Antibody variants against a DUF2314 domain protein

The target is a DUF2314 domain-containing protein from Variovorax paradoxus.

Target sequence (residues cited without a prefix): MHFELDDGEALHEEAPETFYIPPREQRANLQPGQLAKLVFRIEHDETVDVERMWVIVEEVTATGYVGSLNSQPVSTDELQIGALVPFGPEHIIQIYDDE

Starting antibody Fv (heavy chain H: and light chain L:, each numbered sequentially): VH: QVQLQQSGPGLVKPSQTLSLTCAISGDSVNSEYTSWNWIRQSPSRGLEWLGRIYYSGKWYNDYALSVKSRITINPDTSKNQFSLQLNSVTPEDTAVYYCARRHLLETGTTMIWGQGTLVTVSS VL: DIQMTQSPSSLSASVGDRVTITCRASQTIGYALAWYQQKPGKAPKLLIYAAINLESGVPSRFSGSGSGTDFTLTISSLQPEDFATYYCQQQIRSRTFGQGTKVEIK

This is the structural model for those sequences.
Amino acid sequence: MHFELDDGEALHEEAPETFYIPPREQRANLQPGQLAKLVFRIEHDETVDVERMWVIVEEVTATGYVGSLNSQPVSTDELQIGALVPFGPEHIIQIYDDE
Amino acid sequence: QVQLQQSGPGLVKPSQTLSLTCAISGDSVNSEYTSWNWIRQSPSRGLEWLGRIYYSGKWYNDYALSVKSRITINPDTSKNQFSLQLNSVTPEDTAVYYCARRHLLETGTTMIWGQGTLVTVSS
Amino acid sequence: DIQMTQSPSSLSASVGDRVTITCRASQTIGYALAWYQQKPGKAPKLLIYAAINLESGVPSRFSGSGSGTDFTLTISSLQPEDFATYYCQQQIRSRTFGQGTKVEIK
């Protein structure tokens, strides 16, 4: 299973008027139980697929977060719901707002 | 092999503080990807997760909303243990209290439980 | 807090029966749900994590399904050792448990 996370801050810097991300203060201060959307780059033998998927924050860590996958990938069976995903504030493109 | 051994008084008077300790062998309280939990169980309220602590460069805590104003969980790295303090107890806090280890990154998030301690809150 | 409601509170079944136990969350929790088995005098044992994944060492007759607010634990062919109380637990905020379902063998 081969995937990487795209840097959402870099994506915003490349297209600041069309690709928005939450403020850094919000992205750096998630609590366990919150949902964050990440950009998964999934490598196959001959192709690379990009999927925007939700993770639930399991723990806050010194370098960011560990989350669990909460979206079903469409491009692979090798990455499952519940898979643990280390990530940082730079990877977050959206925070779920549950009112 | 990781084992958890609980200790603390089984009888606490109303309005006092409930205090329990969980001693760890076979692991360190500041191990990465490992959280240290308190859970209680009573006939009237069932199972209740109370909170956890874990170390990742510094100590973090996460407490259940229902007890957040009254609970403190602390590590003691020198004794390799962690504790529960629950303030201002009432008879509704009577329960069997468990400490538990959860490993975040192990397949199936393996849980290891202490033996349980019955704490009765009564005059 | 998120309330977890299990149904039924208890049931009786024969060896070989298919048993289903349901759990409903008061708000959506995605797949953040665990199922536990507890026998008298013992701590709970994890069966299912992330709503649908079987914990290592758990017999394949156990399965979990659902997402969002409605979840089911299924025992495809009940065995004598499955006499126990079963609990669901949401794992987002406050990690609340359902009230339990007692399974009794006829």

All structures and outcomes here come from computer prediction, and none is a laboratory measurement.

1. Phenylalanine in place of L:Tyr31, in CDR-L1, is favored by the calculation and gives the new working design. Both rings lie against Asn70 and Ile81, and the backbone hydrogen bond to Asn70 survives. Elsewhere, H:Tyr33 takes over from H:Leu105 in touching Leu84, and L:Arg93 loses its salt bridge to Asp98. Dropping a hydroxyl may suit a greasy neighbor like Ile81, but the contacts do not clearly explain the gain.

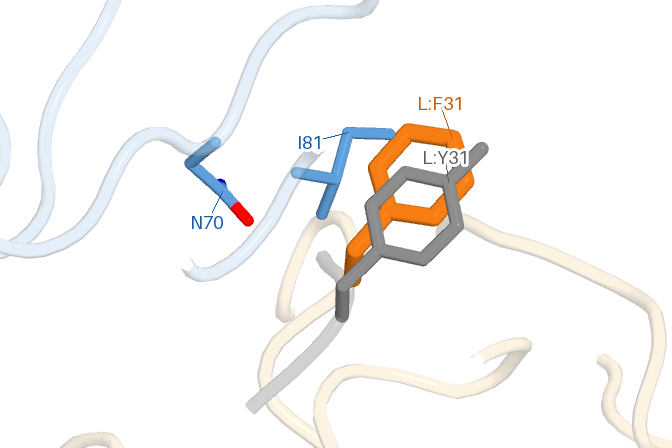
Phenylalanine in place of L:Tyr31 beside Asn70 and Ile81, with the old side chain in gray, the new one in orange and target residues in blue. Dashes in these pictures mark polar contacts in a single prediction; the text counts only contacts that most of the models share.

2. Tyrosine in place of H:Gly108, in CDR-H3, is predicted to destabilize the complex and is not kept. The glycine only grazes Gly82, and the tyrosine finds no lasting partner. H:Ser56 gains a backbone hydrogen bond with Ala62, while H:Tyr33 lets go of Leu84. The loop probably gives up glycine's flexibility for a ring it cannot use.

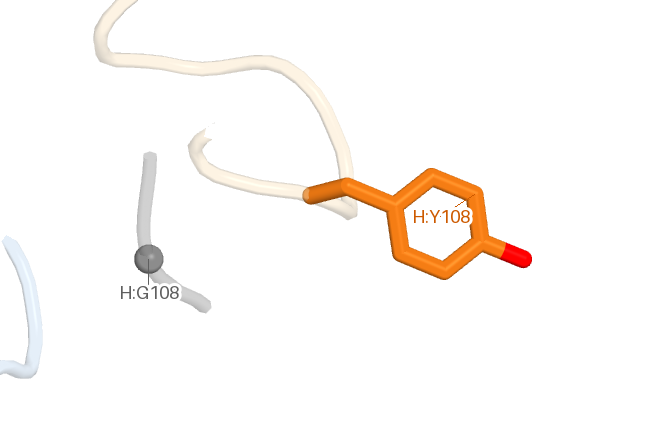
Tyrosine in place of H:Gly108, with the old binder laid onto the new pose and no target residue near enough to draw.

3. With arginine in place of H:Tyr60, in CDR-H2, predicted binding is reduced, so the tyrosine stays. Its ring rests on Val60 and Thr61, and it hydrogen bonds to the backbone of Ala62. Arginine still touches Val60 but bonds to the backbones of Val60 and Thr61 instead, and a salt bridge between L:Arg95 and Glu58 disappears. A flexible, charged chain seems a poorer cover for this strand than a flat ring.

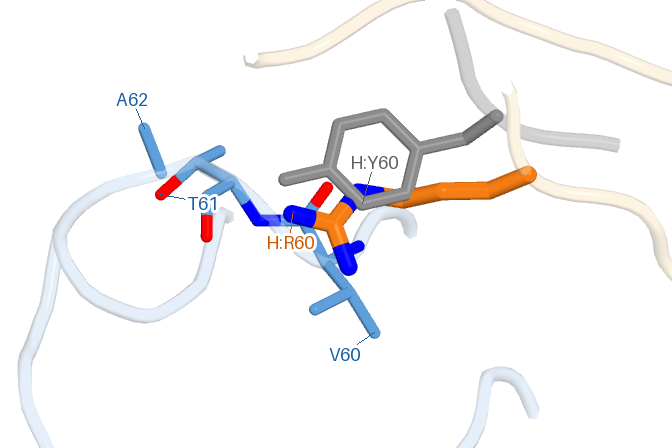
Arginine in place of H:Tyr60, shown with Val60, Thr61 and Ala62.

4. Phenylalanine in place of L:Gly30, in CDR-L1, is predicted to stabilize the complex and joins the working design. Where glycine merely brushes Asn70, the new ring reaches Leu35 and Tyr96. H:Ser56 also gains the backbone bond with Ala62, although the L:Arg95 salt bridge to Glu58 is lost. Covering two previously unused hydrophobic side chains is the likely source of the gain.

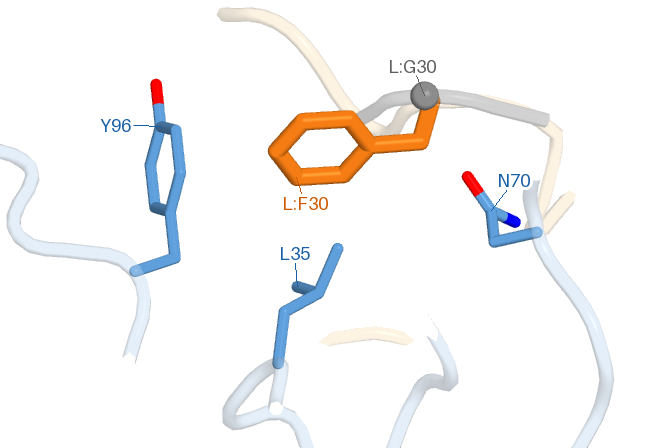
Phenylalanine in place of L:Gly30, shown with Leu35, Asn70 and Tyr96.

5. Tryptophan in place of H:Leu104, in CDR-H3, leaves predicted binding essentially unchanged, and the working design keeps leucine. Both side chains lie against Glu59, and the larger one also extends to Leu84. There appears to be room for the bulk, but the added contact brings no clear benefit.

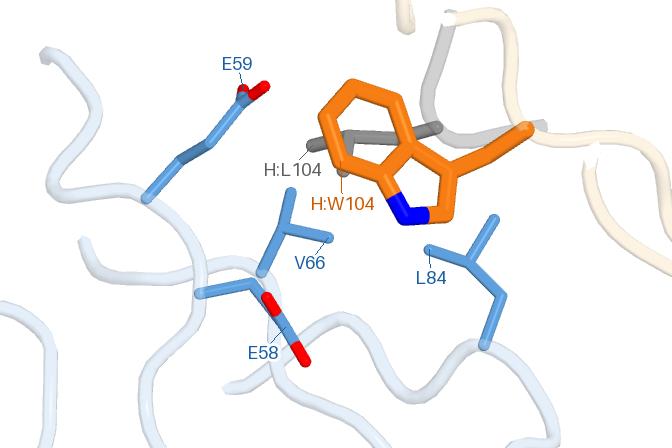
Tryptophan in place of H:Leu104, shown with Glu58, Glu59, Val66 and Leu84.

6. Serine in place of H:Thr34, together with lysine in place of H:Tyr60, is disfavored by the calculation, and neither is kept. The CDR-H1 position only skims Glu59 with either residue, while lysine holds on to Val60 but loses the ring's contact with Thr61. H:Asp62 now meets Pro32 and H:Leu104 meets Leu84, but the H:Ser56 backbone bond with Ala62 and the L:Ile92 contact with Gly33 both go. The two changes cannot be separated, though the result echoes the arginine at H:60.

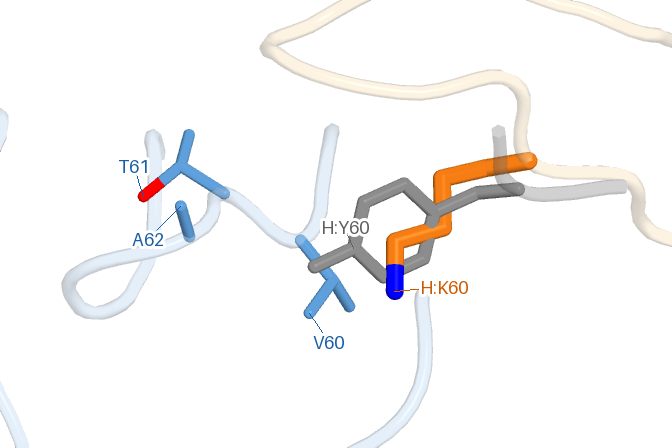
Lysine in place of H:Tyr60, shown with Val60, Thr61 and Ala62.

7. Threonine in place of L:Ile92, in CDR-L3, makes little difference to predicted binding and is not adopted. Isoleucine sits against Gly33 and Ile56, whereas the smaller, more polar threonine only grazes Pro32, Gly33 and Gln34. H:Leu104 picks up Leu84, and H:Ser56 loses its backbone bond with Ala62. The isoleucine's contacts may contribute little, or their loss may be offset elsewhere.

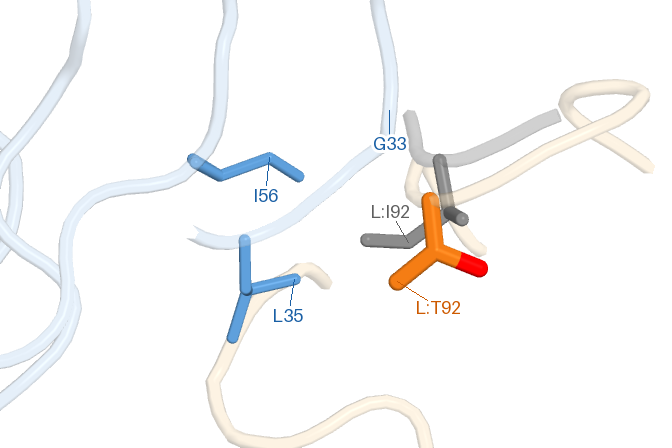
Threonine in place of L:Ile92, shown with Gly33, Leu35 and Ile56.

8. With glycine in place of H:Ser56, in CDR-H2, predicted binding is improved, and this variant becomes the working design. Serine touches Thr61 and makes two hydrogen bonds to the Ala62 backbone, of which glycine keeps only the one between main chains. H:Leu104 gains Leu84 and L:Arg95 regains Glu58, while L:Ile92 slips off Gly33. Glycine allows backbone angles that other residues resist, which may let the loop settle more comfortably.

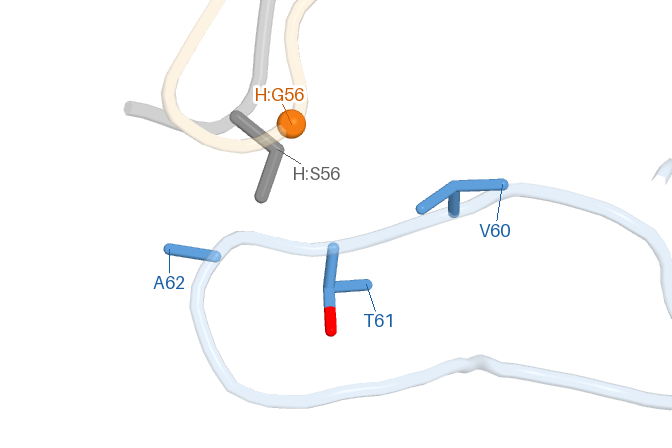
Glycine in place of H:Ser56, shown with Val60, Thr61 and Ala62.

9. Glutamine in place of H:Ser35, paired with phenylalanine in place of H:Tyr60, leaves predicted binding about level, so the working design stands. Serine, in CDR-H1, hardly reaches Glu59, but glutamine lies against it and hydrogen bonds to the Glu58 backbone. Meanwhile H:Arg52 loses its own bond to that backbone and L:Arg95 loses its salt bridge, suggesting a trade of partners. Phenylalanine covers Val60 as tyrosine does, hinting that the ring matters more than the hydroxyl.

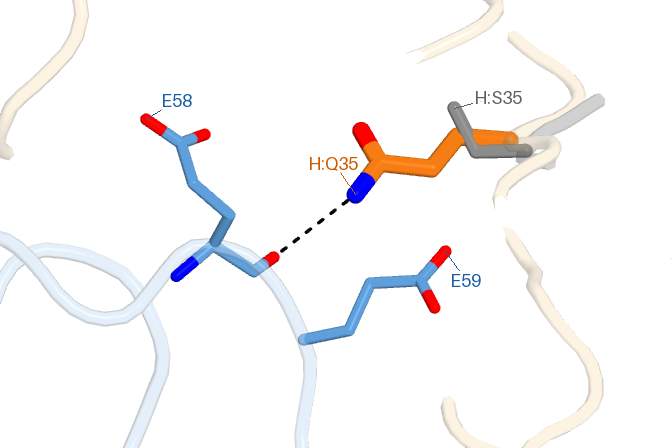
Glutamine in place of H:Ser35, shown with Glu58 and Glu59.

10. Tyrosine in place of L:Phe31, restoring the starting residue, is neither favored nor disfavored by the calculation, and phenylalanine stays. The contacts with Asn70 and Ile81 are the same, backbone bond included, though L:Arg95 parts from Glu58. The earlier preference for phenylalanine does not reappear, so it may depend on the surrounding sequence.

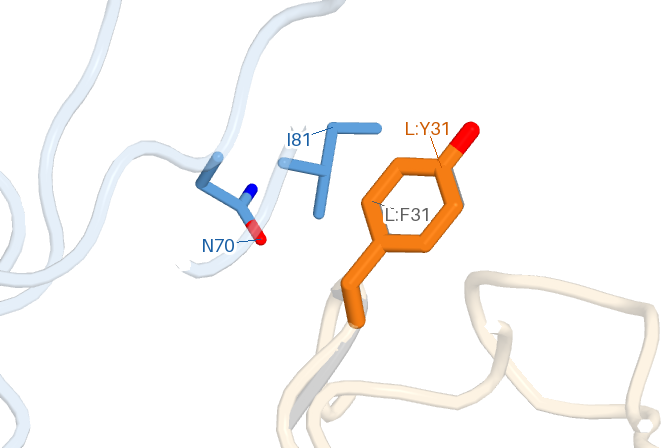
Tyrosine in place of L:Phe31, shown with Asn70 and Ile81.

11. Aspartate in place of H:Gly56 is predicted to destabilize the complex and is dropped. It touches Thr61 and hydrogen bonds to the Ala62 backbone, but the bond between the two main chains is gone, and H:Tyr54 no longer rests on Val60. Serine and aspartate both trail glycine here, which suggests that this loop fits best without a side chain.

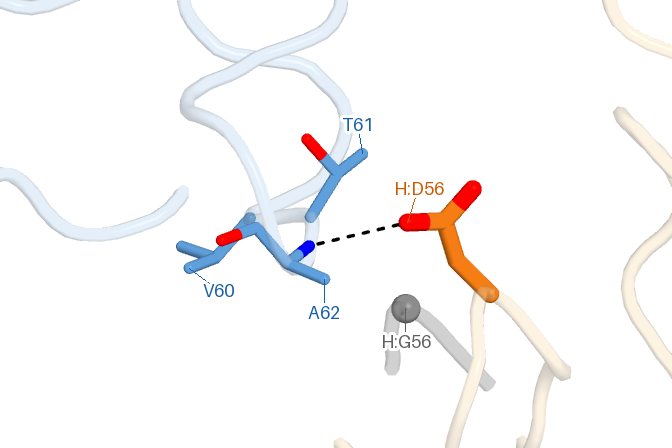
Aspartate in place of H:Gly56, shown with Val60, Thr61 and Ala62.

12. With aspartate in place of H:Tyr54, in CDR-H2, predicted binding is sharply reduced, and the tyrosine is retained. It spans Glu59 and Val60 and hydrogen bonds to the Val60 backbone, whereas aspartate scarcely reaches Glu59. The links from H:Arg52 and L:Arg95 to Glu58 and from H:Gly56 to Ala62 also vanish. Removing the ring and putting a negative charge near two glutamates probably loosens the grip on the whole strand.

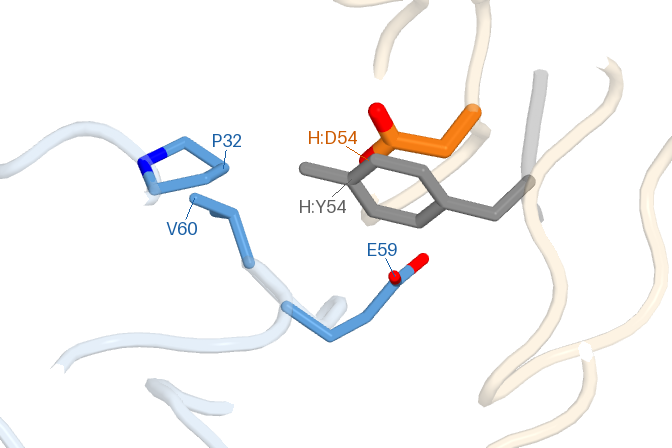
Aspartate in place of H:Tyr54, shown with Pro32, Glu59 and Val60.

13. Lysine in place of H:Ser35 is strongly disfavored by the calculation and goes no further. Serine sits just within reach of Glu59, so a positive charge might look attractive, but the model cannot place this variant on the target with confidence. That leaves no reliable contacts to explain the result. Since glutamine is tolerated in its paired variant, lysine's charge or extra length may be the difficulty.

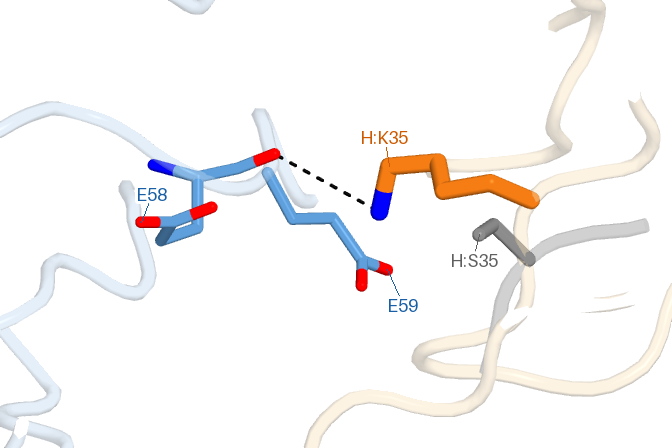
Lysine in place of H:Ser35, shown with Glu58 and Glu59.

14. Proline in place of H:Arg52, in CDR-H2, is predicted to destabilize the complex severely, so arginine remains. Its hydrogen bond to the Glu58 backbone is lost, and proline makes no stable contact in return. H:Thr34 gains a backbone bond to Glu59, but L:Arg95 loses its salt bridge. The same arginine bond disappears in variant 9 without a net penalty, so proline may also be distorting the antibody's backbone.

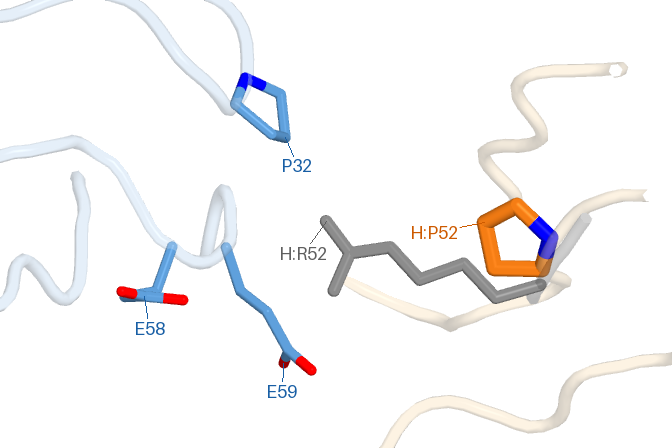
Proline in place of H:Arg52, shown with Pro32, Glu58 and Glu59.

15. Isoleucine in place of H:Glu106, together with leucine in place of L:Ile92, is favored by the calculation, and both enter the working design. In CDR-H3, a glutamate with no lasting partner gives way to a hydrophobic side chain against Leu84. In CDR-L3, leucine keeps Ile56 and adds Gly33. H:Tyr33 gains Leu84 and Pro86, and H:Thr34 gains a backbone bond to Glu59. Three side-chain contacts lapse: H:Leu104 with Glu59, H:Leu105 with Leu84 and L:Ile52 with Ile81. Better coverage of nonpolar surface is a plausible cause, but neither change can be credited alone.

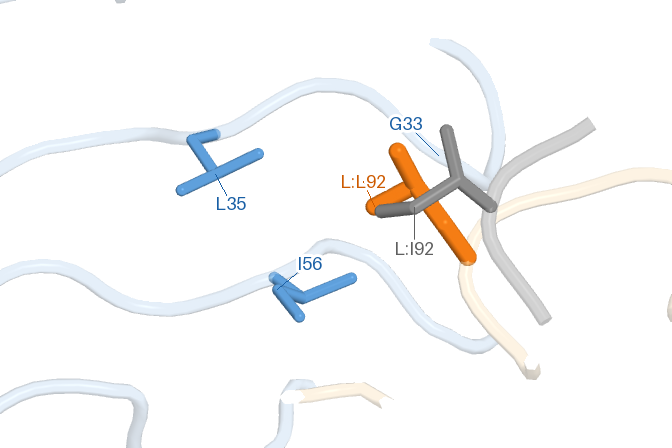
Leucine in place of L:Ile92, shown with Gly33, Leu35 and Ile56.

Variant 15 is the best design overall, with a confidently modelled interface and predicted binding far better than at the start. It carries five changes: L:Phe30, L:Phe31, L:Leu92, H:Gly56 and H:Ile106.

Final sequence: VH: QVQLQQSGPGLVKPSQTLSLTCAISGDSVNSEYTSWNWIRQSPSRGLEWLGRIYYGGKWYNDYALSVKSRITINPDTSKNQFSLQLNSVTPEDTAVYYCARRHLLITGTTMIWGQGTLVTVSS VL: DIQMTQSPSSLSASVGDRVTITCRASQTIFFALAWYQQKPGKAPKLLIYAAINLESGVPSRFSGSGSGTDFTLTISSLQPEDFATYYCQQQLRSRTFGQGTKVEIK

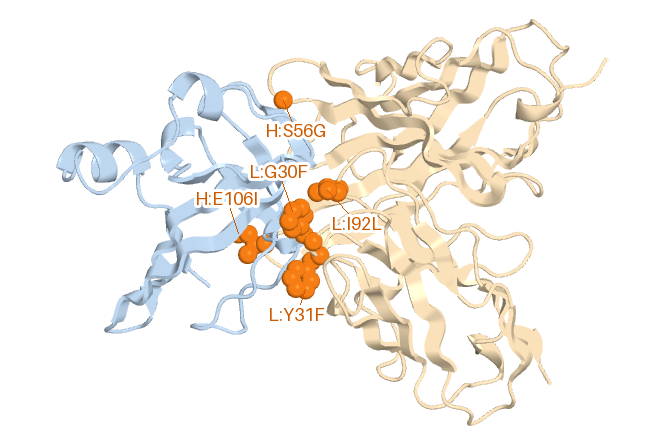
The final complex, with the target in pale blue, the binder in pale orange and side chains that differ from the start as orange spheres.

Against this target, the predictions favor a firm hold on the stretch from Glu58 to Ala62. That means tyrosine at H:54, an aromatic ring at H:60 over Val60, and glycine at H:56 beside the Ala62 backbone. Glu58 takes a backbone hydrogen bond from H:Arg52 and salt bridges from H:Arg102 and L:Arg95, though the last comes and goes.

Around that stretch, the predictions favor hydrophobic side chains where there is surface to meet them. Phenylalanine at L:30 covers Leu35 and Tyr96, either ring tried at L:31 covers Asn70 and Ile81, and H:Tyr33, H:Leu104 and H:Ile106 gather around Leu84. Leucine at L:92 fits against Gly33 and Ile56, although that position appears forgiving.

They disfavor aspartate at H:54 or H:56, a positive charge at H:35 or H:60, proline at H:52, and a bulky ring at H:108, where it finds nothing to hold.